Side-chain changes in a minibinder against 8-oxo-dGTP diphosphatase

The target is 8-oxo-dGTP diphosphatase, with the sequence: MDNKKHIVAITALIKNLNGDKFLILKRSENEIAYPSKWSFPGGKLEKGENILQTLKREIKEEVGLDIEDYKEYLKDYTFIRPDGHNVIGFAFLVKAKNENVLLGEDFQDFKWVKPDELKVYDYILGMEEEVKLAFQ

The starting binder has the sequence: MKERALALIAKMFKEALTLEGQRLAESALDAFEDIEETAPPEELEELYQELYDLAMEYYLEYIAQ

Predicted structure:
């Protein structure tokens, strides 16, 4: 019997109160992982959670924000981890209840940006597709 | 193989330019940590080799320029 599992990854495009900007984060550097590029917040679904619960927990932990009871599917992706587990990832649009970011320990900076401002930051390529979907 | 797998994972993170590359690097690190925490000692070298081989394929396809 195959002992490989599906891992559910969730990322969040968080719109500000006015809805014209979204949040980008810069992770803290370490010796091995997490380059100093701008990306989206996110995490993994944990046992017993649904998607909205995961979004609320990760967003609170990473950036100290509360979000509305709203999520909009943007896209998904899948791949096989090098150890054989399947990953399915989802990107969601969510709406912040406030804009006062309190960064978690793993992050060094944040910005609220308009879609056309993303290009001035050293961001992870591919984010622009999710931004396009969220602001269409 | 442990050290070589870690070195490859670090290289993947350093060179990743895209969401796809970053996700693959993160998954390789997650897999490495799971092996370290859960694998029987007699399986470690083989599991690190398997991790390295697939991570190298990902590096070459999605990250290396």
């Amino acid at each position: 019997m195959d002992n490989k599992k599906h891992i559910v990854a969730i990322t969040a495009l968080i719109k500000n109160l006015n809805g014209d900007k979204f949040l980008i984060l810069k992770r803290s550097e370490n010796e091995i992982a997490y380059p100093s590029k701008w990306s989206f917040p996110g995490g993994k679904l944990e046992k017993g959670e649904n998607i909205l619960q995961t979004l609320k927990r990760e967003i609170k932990e990473e950036v100290g924000l509360d979000i509305e009871d709203y999520k909009e599917y943007l896209k998904d992706y899948t791949f096989i981890r090098p150890d054989g587990h399947n990953v399915i990832g989802f990107a969601f649009l969510v709406k912040a209840k406030n804009e006062n970011v309190l960064l978690g320990e793993d992050f060094q900076d944040f910005k609220w940006v308009k879609p056309d401002e993303l290009k001035v930051y050293d961001y992870i390529l591919g984010m622009e597709e999710e931004v396009k979907l969220a602001f269409q | 193989m442990k050290e070589r797998a870690l070195a490859l994972i670090a290289k993947m993170f350093k060179e990743a330019l895209t969401l796809e590359g970053q996700r693959l690097a993160e998954s390789a690190l997650d897999a490495f940590e799971d092996i370290e925490e859960t694998a029987p000692p007699e399986e470690l070298e083989e599991l690190y080799q398997e991790l390295y081989d697939l991570a190298m394929e990902y590096y070459l396809e999605y990250i290396a320029q």

Nothing here is measured in a laboratory: all structures are computed, and each effect is judged by how a prediction model rates the interface.

Round 1 introduces S27R/E50F into the binder, and the modelled interface deteriorates sharply, leaving no reliable placement on the target. In the parent, Ser27 of helix 2 lies against the target's Phe79 and Arg81, while Glu50 of helix 3 makes no lasting contact. A long, positive arginine beside Arg81 could cause both crowding and repulsion, although the two changes are not separated.

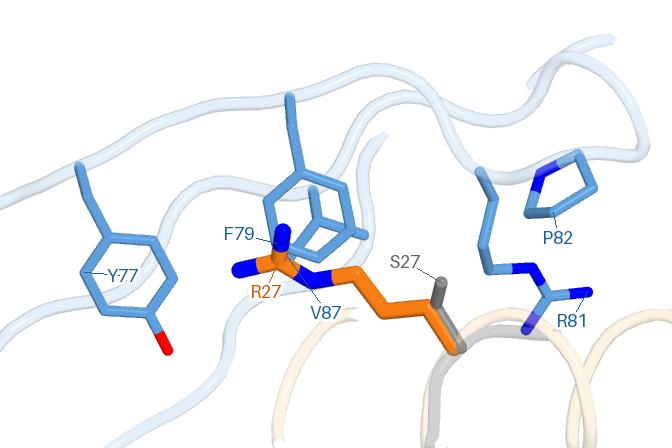
S27R overlaid on the parent's pose near target Phe79 and Arg81, with the old side chain gray, the new one orange and target residues blue. Only one of the repeated predictions is pictured each time, with dashes for its possible hydrogen bonds; the text goes by what most predictions agree on, which may be fewer bonds.

In round 2, T18Y/Q22W is predicted to be very harmful. The binder's loop residue Thr18 originally rests on target Leu125, and Gln22 of helix 2 on target Ile124. With both replaced, the binding mode becomes uncertain, possibly because this target loop leaves too little room for the aromatic rings. The starting design remains the parent.

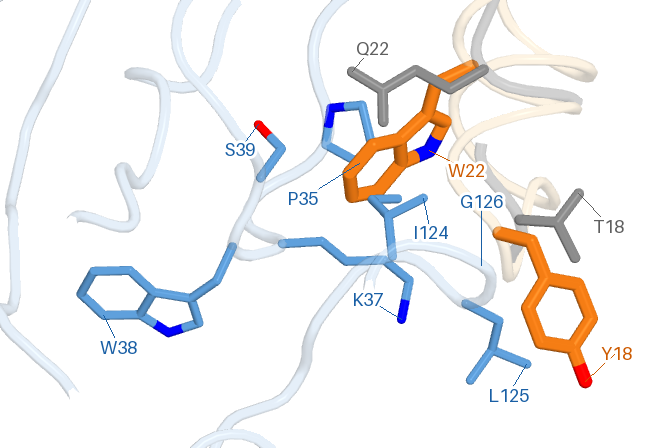
T18Y/Q22W overlaid on the parent's pose near target Ile124, Leu125 and Gly126.

Round 3 tests L17K, which is expected to enhance affinity. In the binder's loop, Leu17 forms a main-chain hydrogen bond with target Leu125, whereas Lys17 only grazes that residue. Binder Leu19 also loses contact with target Gly126. These contacts do not explain the gain, though a polar side chain may better suit a position that could face solvent. The variant becomes the parent.

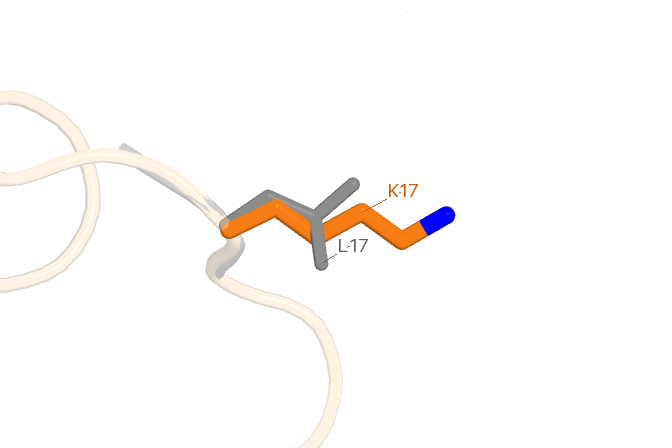
L17K, with the previous binder overlaid on the new pose and no target residue near enough to draw.

With A31M/D34E in round 4, the modelled interaction gets much stronger, and both helix 2 changes are carried forward. Ala31 scarcely reaches target Arg81 and Asp83, while Met31 packs against Asp83. Glu34, like the aspartate before it, forms a salt bridge with Arg81 while lying near the negative Asp83. Binder Leu24 gains contact with target Pro82, although binder Ser27 and Asp30 lose some packing. The longer side chains may reach this surface more comfortably, but neither can be credited alone.

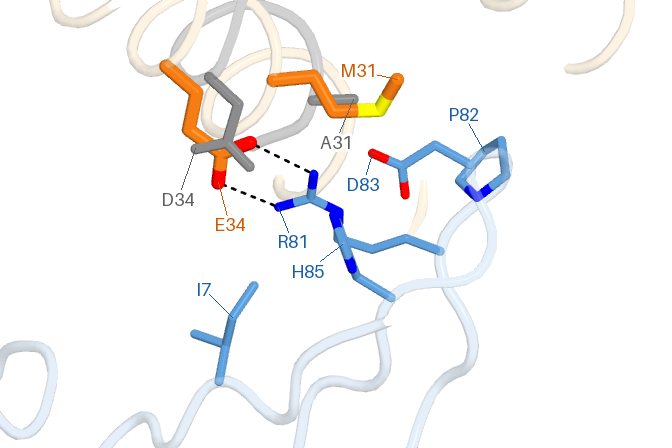
A31M/D34E beside target Arg81, Pro82 and Asp83.

Round 5 makes the helix 1 change F13L, and the modelled interface deteriorates. Leucine touches the same target residues as phenylalanine: Ile32, Ala33 and Tyr34. Elsewhere, binder Gln22 loses its packing against Tyr34, and binder Arg23 comes near the like-charged target Lys75. The broad aromatic ring probably covers this loop more fully, and it is retained.

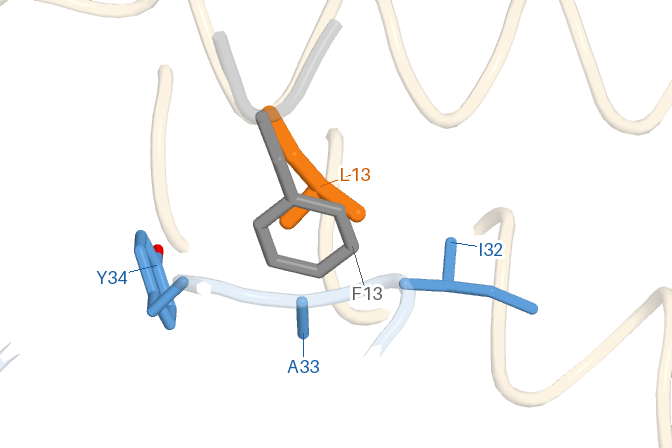
F13L beside target Ile32, Ala33 and Tyr34.

L24F/E34L, in round 6, is expected to reduce affinity greatly. Phe24 keeps the leucine's contact with target Phe79 but not with Pro82. Leu34 gives up the salt bridge to target Arg81 without finding another partner, and binder Met31 separates from target Asp83. Losing the charge pair is a plausible cause, though the bulkier ring may contribute.

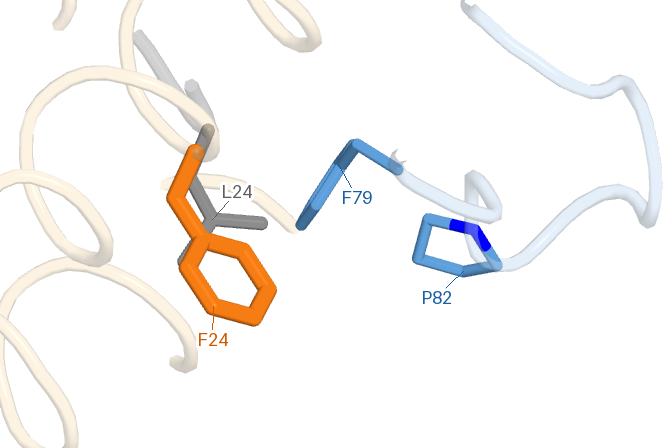
L24F beside target Phe79 and Pro82.

Round 7 examines F13D, and the modelled interaction gets far weaker. Where phenylalanine sits against target Ile32, Ala33 and Tyr34, aspartate merely brushes Ala33, Tyr34 and Pro35. A short, charged side chain seems poorly matched to this largely nonpolar patch, since it covers little surface and is costly to remove from water.

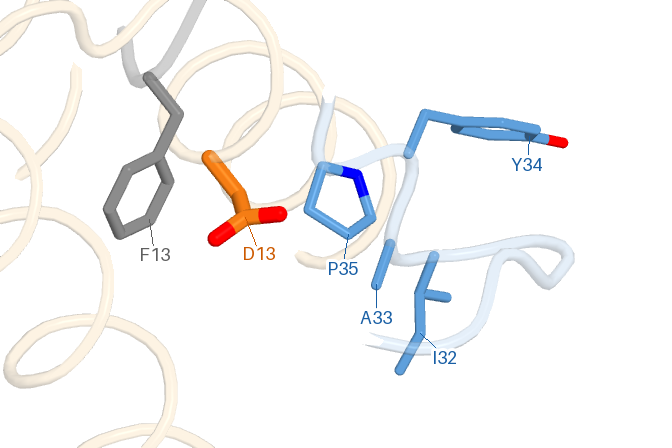
F13D beside target Ile32, Ala33, Tyr34 and Pro35.

The round 8 pair, E20A/L54V, is predicted to be harmful. Binder position 20 has no persistent target contact with either side chain. On helix 3, Leu54 lies against target Pro82, which the shorter valine hardly reaches. Reduced packing on the proline may account for the result, but an indirect effect of E20A cannot be excluded.

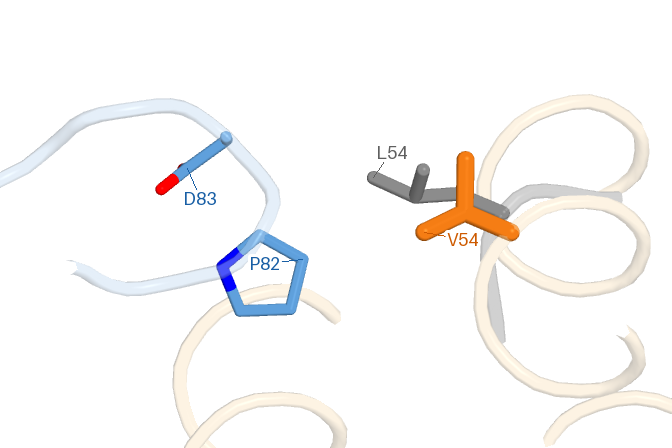
L54V beside target Pro82 and Asp83.

In round 9, K17T/R23H is predicted to be harmless but brings no clear benefit, so the parent is kept. Thr17, like lysine, is polar and makes only marginal contact with target Leu125. His23 lies against target Tyr77 and Phe79 as arginine does, suggesting that either flat, polar group can cover these aromatic residues.

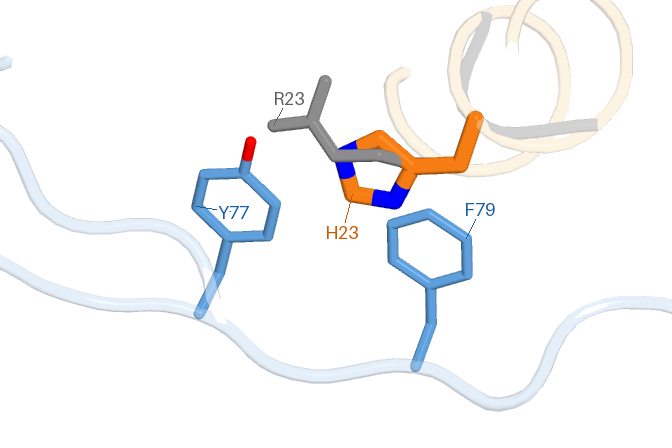
R23H beside target Tyr77 and Phe79.

Round 10 applies T18L/Q22Y, and the modelled interface deteriorates severely, with no dependable arrangement of the complex. In the current parent, Thr18 skims target Leu125, while Gln22 contacts target Tyr34 and Leu125 and hydrogen-bonds to the Leu125 backbone. As in round 2, an aromatic ring may not fit where glutamine does, although position 18 changes on both occasions.

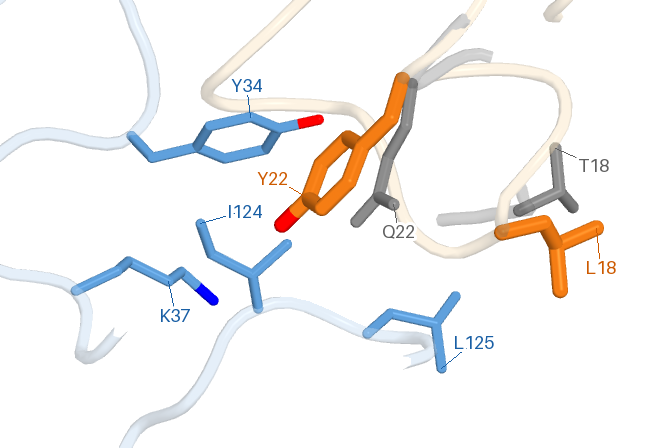
T18L/Q22Y overlaid on the parent's pose near target Tyr34, Ile124 and Leu125.

Round 11 brings A28V/L29Y to helix 2, and the modelled interface improves. Val28 lightly touches target Pro82, where alanine has no regular contact, and Tyr29 extends the leucine's packing from target Ile32 to Ala33 as well. Binder Ile9, Ser27 and Met31 gain contacts with target Ile32, Phe79 and Pro82, respectively. Together the larger side chains appear to fill out the interface, and this variant becomes the parent.

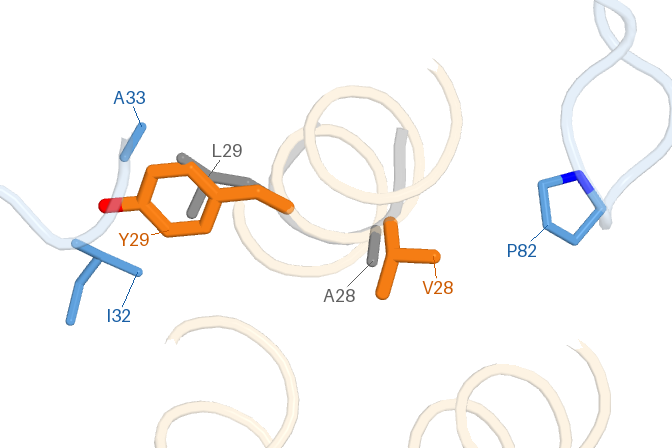
A28V/L29Y beside target Ile32, Ala33 and Pro82.

F13V, tested in round 12, is expected to reduce affinity drastically. Without the phenylalanine on target Ile32, Ala33 and Tyr34, the binder can no longer be placed with confidence. Hydrophobicity alone thus appears insufficient: valine is probably too short to span the patch, and its branching near the backbone is less favorable in a helix.

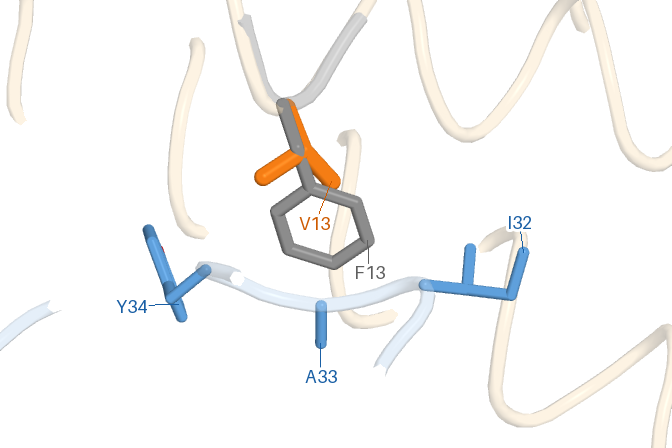
F13V overlaid on the parent's pose near target Ile32, Ala33 and Tyr34.

Round 13 combines F13L/R23M, and the modelled interaction gets much weaker. Leu13 stays on target Ala33 and Tyr34, but both it and binder Ile9 lose target Ile32. Met23 preserves the arginine's contacts with target Tyr77 and Phe79. Uncovering Ile32 is a likely cost. The decline is larger than for F13L alone, but the parents differ, so the excess cannot be assigned to R23M.

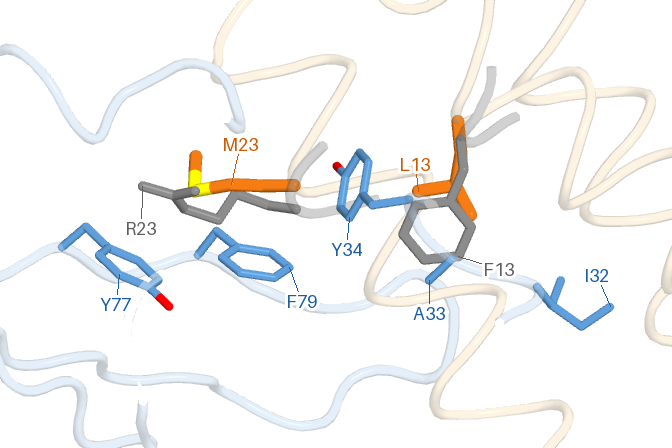
F13L/R23M beside target Ile32, Ala33, Tyr34, Tyr77 and Phe79.

For K17I/E34Q in round 14, the predicted effect is harmful. Ile17 remains as peripheral to target Leu125 as lysine is. Gln34 removes the like-charge pairing with target Asp83 but trades the salt bridge to Arg81 for a hydrogen bond. The missing charge, the return of a hydrophobic residue to position 17, or both could be responsible.

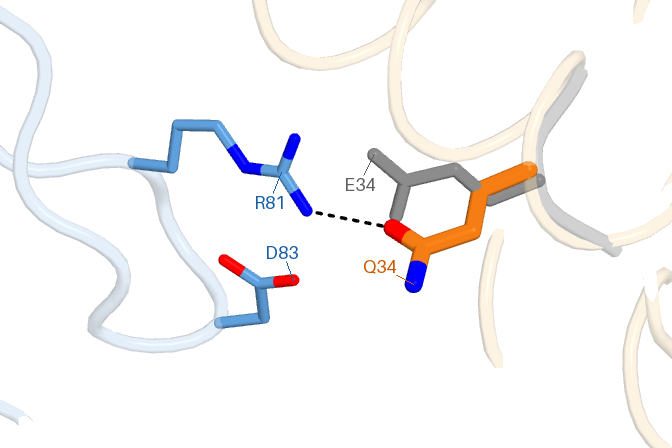
E34Q beside target Arg81 and Asp83.

Round 15 places L6F in helix 1, and the modelled interaction gets weaker. Both side chains contact target Ile32, but with Phe6 present, binder Ala10 gains a contact with Ile32 and binder Phe13 loses its own. The extra bulk may shift the helix at the expense of Phe13.

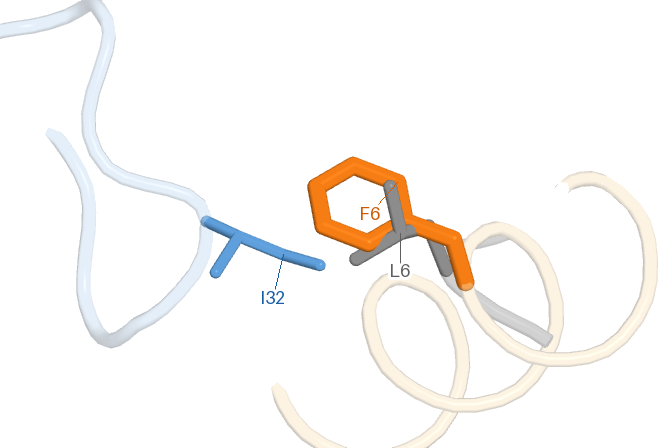
L6F beside target Ile32.

In round 16, M31R/E34I is predicted to be strongly harmful. Arg31 exchanges the methionine's packing against target Pro82 and Asp83 for a hydrogen bond to the Asp83 backbone. Ile34 rests on target His85 instead of pairing with Arg81. Binder Ile9 and Leu24 also lose target Ile32 and Pro82, respectively. The new contacts apparently fail to compensate for the lost packing and salt bridge.

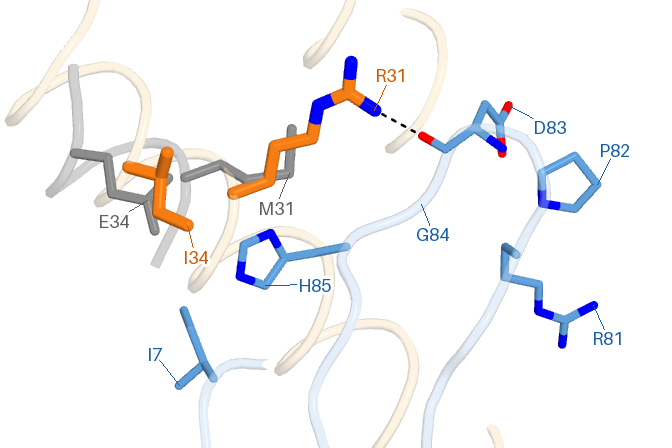
M31R/E34I beside target Arg81, Pro82, Asp83 and His85.

The best design is the round 11 variant, carrying L17K/A28V/L29Y/A31M/D34E, and its modelled interaction is much stronger than that of the start. Its sequence is: MKERALALIAKMFKEAKTLEGQRLAESVYDMFEEIEETAPPEELEELYQELYDLAMEYYLEYIAQ

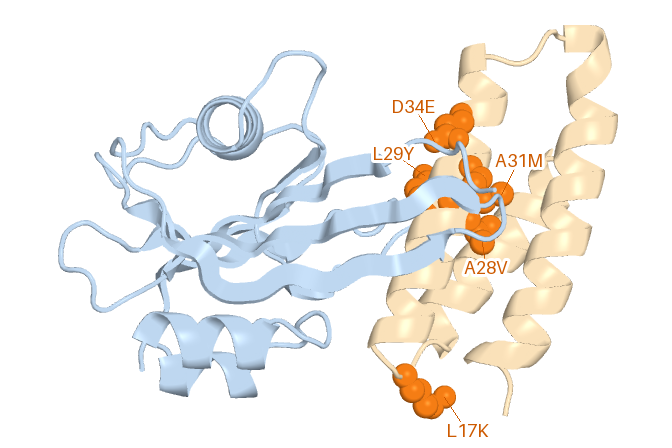
The final complex, with the target pale blue, the binder pale orange and side chains that differ from the start as orange spheres.

Against this target, the predictions favor a binder that covers the Ile32–Tyr34 loop with an aromatic Phe13, supported by Leu6, Ile9 and Tyr29, and with Glu26 hydrogen-bonded to target Tyr34. They also favor surrounding target Pro82 with the binder's hydrophobic Leu24, Met31, Leu54 and Tyr58. Acidic residues at binder positions 30 and 34 pair with target Lys44 and Arg81. Binder Gln22 reaches the backbone of target Leu125, and the small Ser27 fits against target Phe79 and Arg81. Binder position 17 appears to prefer a polar residue, while position 23 seems to accept arginine or histidine over target Tyr77 and Phe79.

The clearest things to avoid, each predicted from single changes, are a smaller aliphatic or acidic residue at binder position 13 and phenylalanine at position 6. Paired changes argue more tentatively against bulky residues at positions 18 and 22, arginine at 27 or 31, phenylalanine at 24, a shorter side chain at 54 and loss of the negative charge at 34.